# Fitting a minibinder to a pyrimidine operon regulator

Our target comes from the bifunctional pyrimidine operon regulatory protein/uracil phosphoribosyltransferase of Bacteroidota: MSEKIVFNYVELELSVNRLCWQLIENHSDFSDTVLIGMQPRGYQLAQKIHSKLIELSPVSNISLGSLDITFFRDDFRRREAPISPNQTDIDFLVEGKKVVFIDDVLYTGRSIRAGMDAINSFGRPKQIELLVLIDRRFSRELPIEPNYVGMTVDAIDTEKVIVEWDKDLTHKARVSLIRE

Our starting design is a 73-residue minibinder: MTKLEKTIEEMIENAYDSTDEPIVRIYTAILVEPEEGKIYIQLLAFKLTEEGTKEIFSEVREIELEDALGEAN

Backbone model:
């Protein structure tokens, strides 16, 4: 097993800041925009984005939700242990809104396709955009591309891209390539 | 002028030099890292398109924290 750090905590923080300004330029006061983090890992990024947007903008309220796609994935036939799905938390209107899906890593696009299916239960968005911190651009299995990208990473099939947030004083946020 | 101010001016020049198109917005951010004794400066520039505003320039510089408010060379 080997690990290569591709973003340190400084680069990650600056990338989040850059993504926030891109969102502000395209969504202004977010009055018609809702943010939806893909559970479980994309919701952590969505929370960071949401907090940073409140810091950078005079906007006092931006809708933030989370979406669990466990039962919409095409690989949900599992027999090992009971599924412990994450929480879907959408307590706002999706109908007619601009939706920004937020995920930490875009790989095959299958999780985003599942999210598009899942969101239909909450209404028809006016528009869907995709924000990811990491784009593994050559691994796509569906015609899905992000609107906002933190960093593009070219990884081989045996490598995994892991986004880690701060845990304590000795484990700072980073993005790593891990070969199993 | 300070080293911080000089650095930001150079980054602004780089943004304008990177394109012939009108820049409609510039954002700067400063990240202070006391443990390493460094300041990181981020500058972003945007242009207007028919589909909205798009980023056309992004640069990050680092300077020593102890030098930031001193006179630029």
């Amino acid at each position: 097993m080997s690990e290569k750090i591709v973003f340190n905590y400084v680069e990650l923080e600056l990338s989040v800041n850059r993504l926030c300004w891109q969102l502000i330029e395209n969504h202004s006061d977010f009055s018609d925009t809702v943010l939806i983090g893909m559970q479980p890992r994309g919701y952590q990024l969505a929370q960071k984005i949401h907090s940073k947007l409140i810091e950078l903008s005079p906007v006092s309220n931006i809708s933030l939700g989370s979406l669990d796609i466990t039962f919409f994935r095409d690989d949900f036939r599992r027999r090992e242990a009971p599924i412990s799905p994450n929480q879907t938390d959408i307590d706002f209107l999706v109908e007619g809104k601009k939706v920004v899906f937020i995920d930490d890593v875009l790989y095959t696009g299958r999780s985003i396709r599942a999210g598009m299916d899942a969101i239909n239960s909450f209404g028809r968005p006016k528009q869907i955009e995709l924000l990811v911190l990491i784009d593994r651009r050559f691994s796509r299995e569906l015609p899905i591309e992000p609107n906002y990208v933190g960093m593009t990473v070219d990884a081989i099939d045996t490598e995994k891209v892991i986004v880690e947030w701060d845990k304590d004083l000795t484990h700072k946020a980073r993005v790593s390539l891990i070969r199993e | 002028m300070t080293k911080l101010e000089k650095t930001i001016e150079e980054m602004i020049e780089n943004a304008y030099d990177s394109t012939d198109e009108p820049i409609v917005r510039i954002y700067t951010a400063i990240l202070v890292e006391p443990e390493e004794g460094k300041i990181y400066i981020q500058l972003l520039a945007f242009k207007l398109t028919e589909e909205g505003t798009k980023e056309i320039f992004s640069e990050v510089r680092e300077i020593e924290l102890e030098d930031a408010l001193g006179e630029a060379n």

The site is a helical surface made of the target's Tyr9, Val10, Glu13, Leu14, Asn17, Arg18, Trp21, Gln22, Glu25 and Asn26, plus its loop residue Lys172. The binder faces it with three strands. Each step makes replacements in the running best binder. All structures and binding effects here are computed, not measured, and may be mistaken.

## 1. Position 25

Binder Arg25, on the first strand, lies against target Glu25 in a salt bridge. Does p.Arg25Asn undermine what the starting design does well?

Yes, predicted binding declines. Asparagine still touches target Glu25 and hydrogen-bonds to it, but losing the charge pair may be costly in this setting.

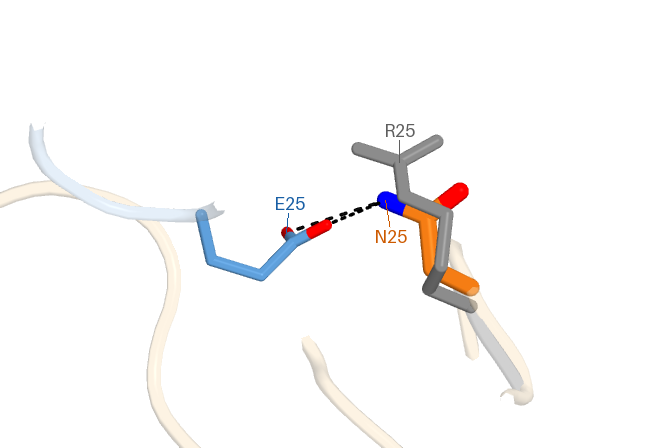
Here p.Arg25Asn appears beside target Glu25, with the old side chain gray, the new one orange and the target blue. Dashes in these pictures mark polar contacts in a single prediction; a bond that most other predictions lack is treated as absent in the text.

## 2. Positions 9, 13, 44 and 58

Binder Leu44, on the second strand, rests on target Arg18 and Trp21. Binder Ser58 grazes that arginine, while the helical Glu9 and Glu13 make no lasting contact. Do p.Glu9Ala, p.Glu13Lys, p.Leu44Phe and p.Ser58Asp together improve predicted binding?

No, it falls sharply. Phenylalanine keeps leucine's partners and aspartate gains a salt bridge to target Arg18, but binder Thr53 loses its hydrogen bond to target Glu25. The extra ring may shift the fit, though we cannot single it out.

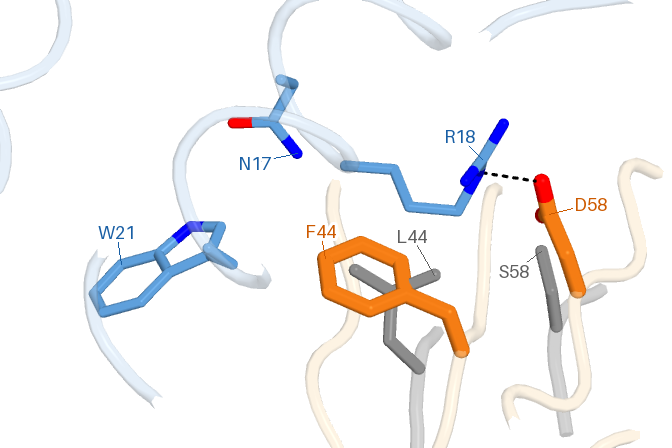
We see p.Leu44Phe and p.Ser58Asp with target Asn17, Arg18 and Trp21.

## 3. Position 55

Binder Glu55, on the third strand, leans on target Arg18 in a salt bridge and hydrogen-bonds to target Gln22. How does p.Glu55Arg fare against the running best?

It is predicted to fare far worse, with no reliable placement on the target. Setting one positive charge against another probably turns attraction into repulsion.

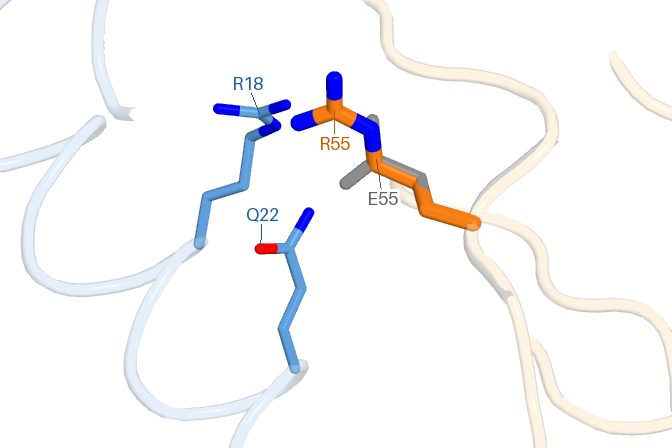
Overlaid on the earlier pose, p.Glu55Arg appears with target Arg18 and Gln22.

## 4. Positions 25, 27, 42 and 60

Binder Arg25 and Tyr27 both engage target Glu25, and the tyrosine also touches target Trp21. Binder Gln42 and Val60 contact target Leu14, with the glutamine hydrogen-bonding to its backbone and to target Asn17. With p.Arg25Gly, p.Tyr27Ala, p.Gln42Glu and p.Val60Glu, is the prediction better, worse or a tie?

Much worse, and the binding position becomes uncertain. Trimming two contacting side chains while putting charges beside a leucine could each contribute.

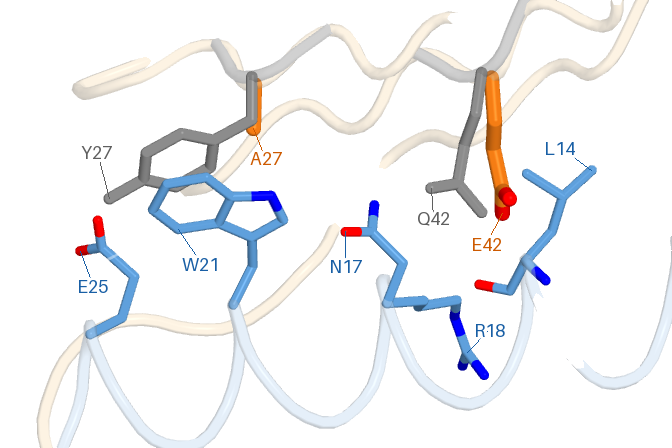
On the earlier pose, p.Gln42Glu and p.Tyr27Ala are shown with target Leu14, Asn17, Arg18, Trp21 and Glu25.

## 5. Position 27

Binder Tyr27 touches target Trp21 and Glu25, hydrogen-bonding to the latter. Does p.Tyr27His undermine the running best?

No, it builds on it in the prediction and becomes the new running best. Histidine keeps the same contacts, so they do not explain the gain. Perhaps a smaller polar ring sits more comfortably here.

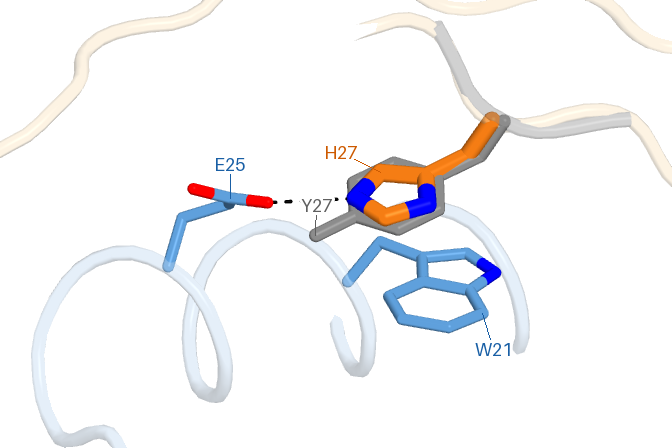
We see p.Tyr27His beside target Trp21 and Glu25.

## 6. Positions 27, 33, 35 and 55

Binder His27 and Glu55 hold the contacts just described. Binder Glu33 touches and hydrogen-bonds to target Tyr9, and the loop's Glu35 pairs with target Lys172. Do p.His27Leu, p.Glu33Phe, p.Glu35Gln and p.Glu55Ala improve predicted binding?

No, it declines steeply, leaving no trustworthy arrangement. The side chains behind two salt bridges and several hydrogen bonds go at once, which probably explains it.

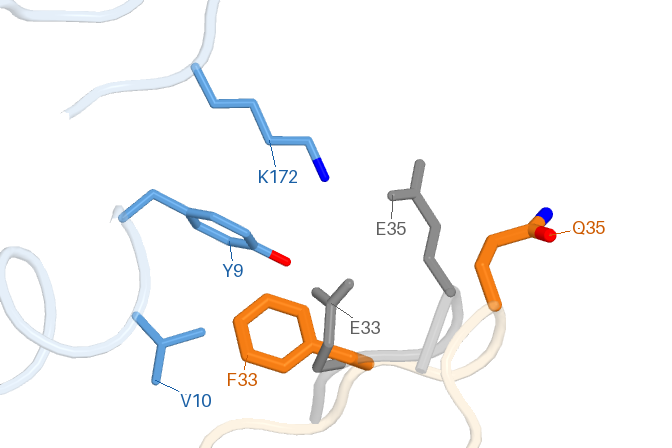
Laid onto the earlier pose, p.Glu33Phe and p.Glu35Gln appear with target Tyr9, Val10 and Lys172.

## 7. Positions 25, 33, 56 and 67

Binder Arg25 pairs with target Glu25, and binder Glu33 bonds to target Tyr9. Binder Ile56 and Asp67 have no steady partners on the target. How do p.Arg25Asn, p.Glu33Asp, p.Ile56Ala and p.Asp67Glu fare together?

They are predicted to fare better, and all four carry forward. Asparagine hydrogen-bonds to target Glu25, aspartate keeps both interactions with target Tyr9, and the other two remain out of contact. Since p.Arg25Asn alone hurt earlier, either its companions or binder His27 may compensate.

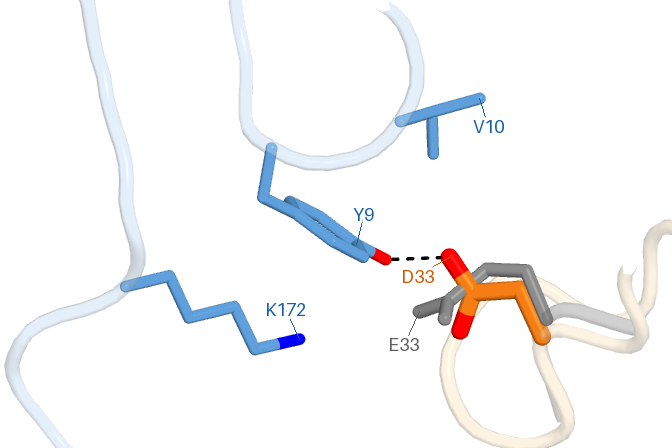
Here p.Glu33Asp is drawn with target Tyr9, Val10 and Lys172.

## 8. Position 29

Binder Ala29, on the first strand, only brushes target Asn17. Would you call p.Ala29Asn better, worse or a tie?

Far worse, by prediction, with no dependable binding position. There may be too little room for a larger, polar side chain.

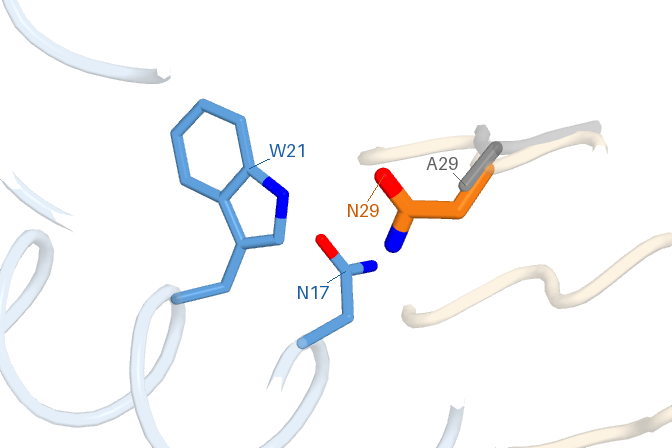
Overlaid on the earlier pose, p.Ala29Asn appears near target Asn17 and Trp21.

## 9. Positions 35, 36, 42 and 46

Binder Glu35 pairs with target Lys172, and binder Glu36 grazes target Tyr9. Binder Gln42 bonds to target Leu14 and Asn17, while binder Phe46 covers target Trp21, Gln22 and Glu25. Do p.Glu35Lys, p.Glu36Leu, p.Gln42Lys and p.Phe46Tyr undermine the running best?

Yes, severely: the prediction no longer settles on a complex. New lysines near target Lys172 and Arg18 may be repelled, though the blame cannot be divided.

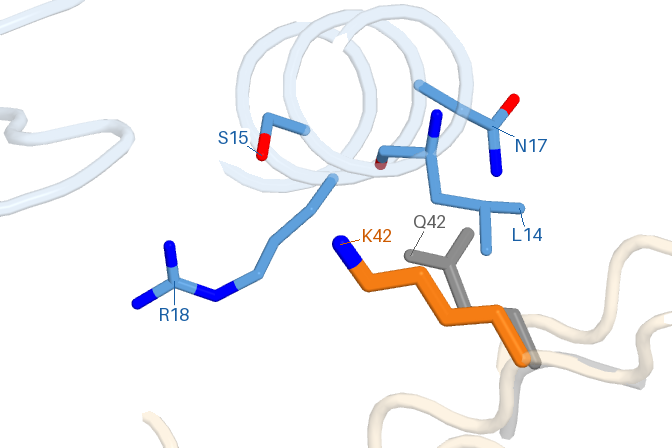
On the earlier pose, p.Gln42Lys is shown with target Leu14, Ser15, Asn17 and Arg18.

## 10. Positions 27, 44, 46 and 58

Binder His27, Leu44 and Phe46 surround target Trp21, and binder Ser58 skims target Arg18. Do p.His27Tyr, p.Leu44Ile, p.Phe46Trp and p.Ser58Val improve predicted binding?

No, it drops a long way. Isoleucine keeps leucine's partners and valine meets target Arg18, but the new tryptophan misses target Trp21. Binder positions 25 and 27 lose their hydrogen bonds to target Glu25, which gains a salt bridge to binder Lys54. Bulkier rings may be displacing this cluster.

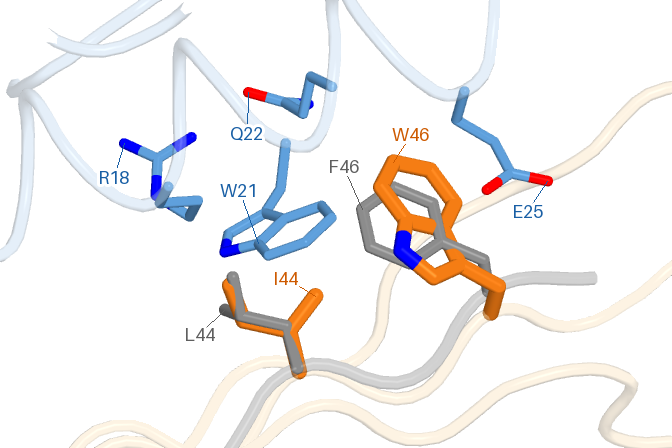
We see p.Phe46Trp and p.Leu44Ile with target Arg18, Trp21, Gln22 and Glu25.

## 11. Position 57

Binder Phe57, on the third strand, makes no sustained target contact. How does p.Phe57Tyr fare?

About equally in the prediction, so the running best stands. The added hydroxyl finds no target partner, which likely accounts for the tie.

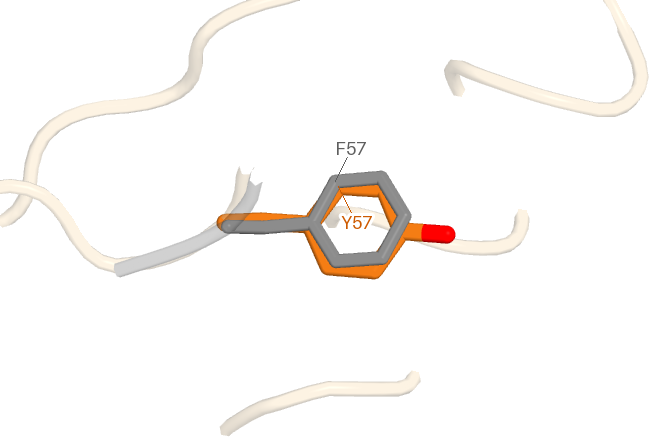
Here p.Phe57Tyr appears with no target residue close enough to draw.

## 12. Positions 29, 31, 35 and 46

Binder Ala29 brushes target Asn17, and binder Leu31 lies across target Val10, Glu13 and Leu14. Binder Glu35 holds target Lys172, and binder Phe46 covers the patch around target Trp21. Are p.Ala29Asp, p.Leu31Thr, p.Glu35Phe and p.Phe46Leu together better, worse or a tie?

Much worse, with no convincing placement predicted. Crowding at binder position 29, reduced nonpolar cover and a lost charge pair are all plausible causes.

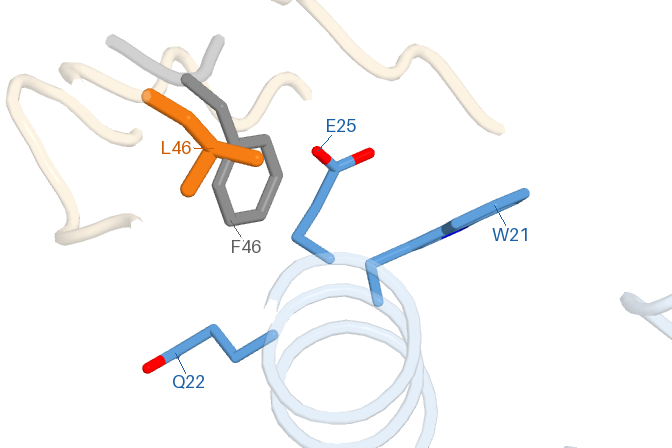
We see p.Phe46Leu with target Trp21, Gln22 and Glu25.

## 13. Position 65

Binder Leu65 sits in a loop without lasting target contact. Does p.Leu65Glu undermine the running best?

Yes, predicted binding suffers greatly and the docking becomes uncertain. Interface contacts cannot explain this. Perhaps the leucine supports the binder's own fold.

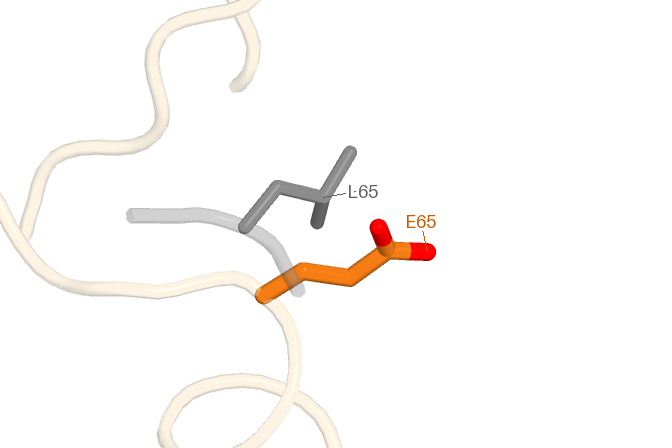
Laid onto the earlier pose, p.Leu65Glu has no target residue near enough to show.

## 14. Position 44

Binder Leu44 nestles against target Arg18 and Trp21. Does p.Leu44His improve predicted binding?

No, it declines heavily, with no secure position on the target. A flat, polar ring probably suits this space less well than leucine's nonpolar branches.

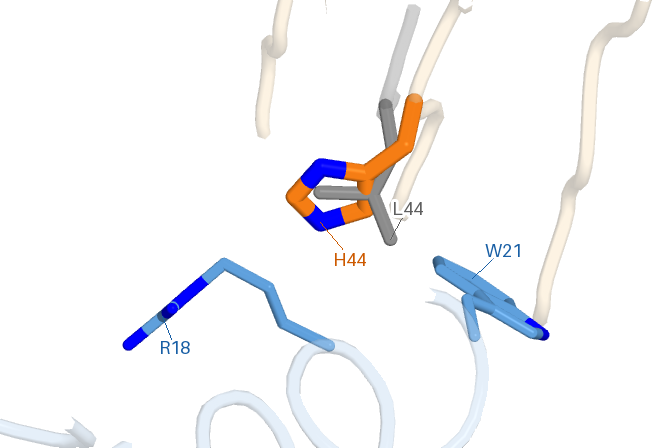
Here p.Leu44His is drawn beside target Arg18 and Trp21.

## 15. Positions 31, 35, 36 and 44

Binder Leu31 spans target Val10, Glu13 and Leu14, and binder Leu44 meets target Arg18 and Trp21. In the binder's loop, Glu35 pairs with target Lys172 and Glu36 grazes target Tyr9. How do p.Leu31Val, p.Glu35Leu, p.Glu36Met and p.Leu44Met fare?

They are predicted to fare worse. Valine no longer reaches target Val10, and the loop loses its salt bridge. Binder Met44 adds target Gln22, but binder Glu55 lets go of target Arg18 and binder Phe46 slips off target Trp21. Fresh contacts elsewhere apparently cannot repay these losses.

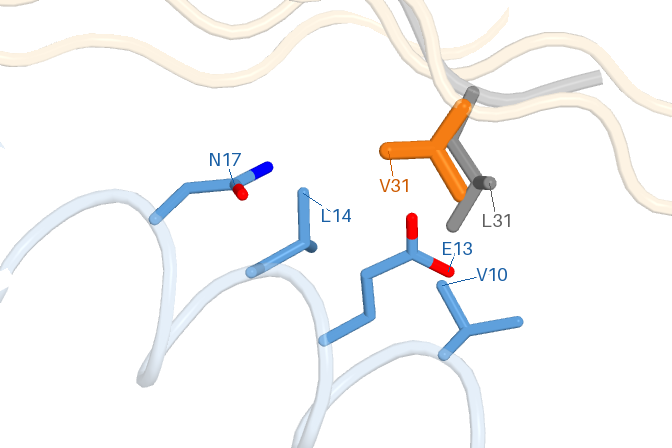
We see p.Leu31Val with target Val10, Glu13, Leu14 and Asn17.

## 16. Position 46

Binder Phe46, on the second strand, spreads over target Trp21, Gln22 and Glu25. Is p.Phe46Ser better, worse or a tie?

Far worse, says the prediction. Serine hydrogen-bonds to target Glu25 but gives up the ring's broad contact, and binder Asn25 and Glu55 lose some packing too. One hydrogen bond seems a poor exchange for a well-fitted surface.

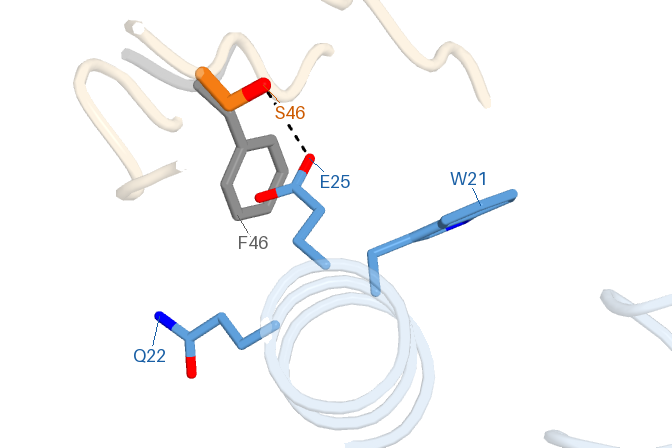
Here p.Phe46Ser appears with target Trp21, Gln22 and Glu25.

## 17. Positions 35, 44, 46 and 60

Binder Glu35 reaches target Lys172, binder Leu44 and Phe46 flank target Trp21, and binder Val60 touches target Leu14. Do p.Glu35Asp, p.Leu44Val, p.Phe46Ala and p.Val60Leu undermine the running best?

Yes, by a wide predicted margin, and no reliable complex emerges. Shrinking two side chains beside the tryptophan probably leaves a gap, although neither is isolated here.

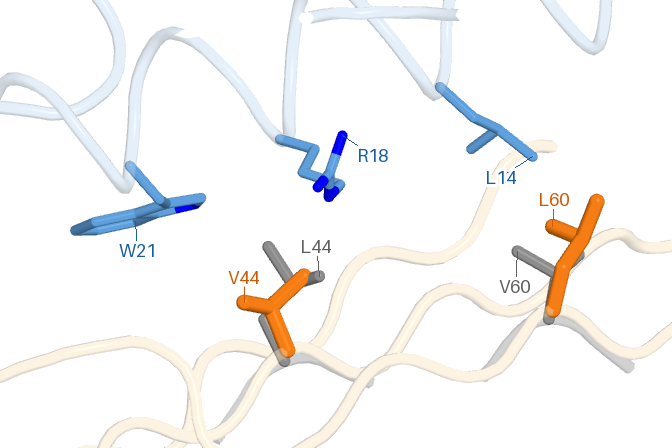
On the earlier pose, p.Val60Leu and p.Leu44Val appear with target Leu14, Arg18 and Trp21.

## What does this target want?

The overall best comes from step 7 and carries p.Arg25Asn, p.Tyr27His, p.Glu33Asp, p.Ile56Ala and p.Asp67Glu. It is predicted to bind far better than the start, with a confidently modelled interface.

Its sequence is: MTKLEKTIEEMIENAYDSTDEPIVNIHTAILVDPEEGKIYIQLLAFKLTEEGTKEAFSEVREIELEEALGEAN

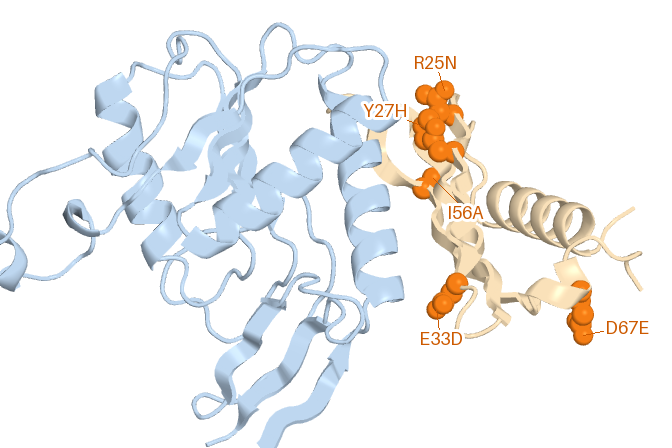
The final complex shows the target in pale blue, the binder in pale orange and the changed side chains as orange spheres.

The predictions favor closely fitted nonpolar side chains around target Trp21: binder Leu44 and Phe46, joined by the small polar ring of His27. Binder Leu31, Tyr40 and Val60 cover the patch at target Val10 and Leu14, though their individual worth is untested.

They also favor matched polar partners. Binder Glu55 supplies negative charge to target Arg18, as binder Glu35 does to target Lys172. Binder Asp33 hydrogen-bonds to target Tyr9, and binder Gln42 to target Asn17 and the Leu14 backbone. Binder Asn25, His27 and Thr53 gather around target Glu25, with the asparagine favored only in combination.

The predictions argue against positive charge at binder position 55, larger polar residues at 29, a polar ring at 44 and a small side chain at 46. They also warn against charging binder Leu65, even though it makes no steady contact with the target.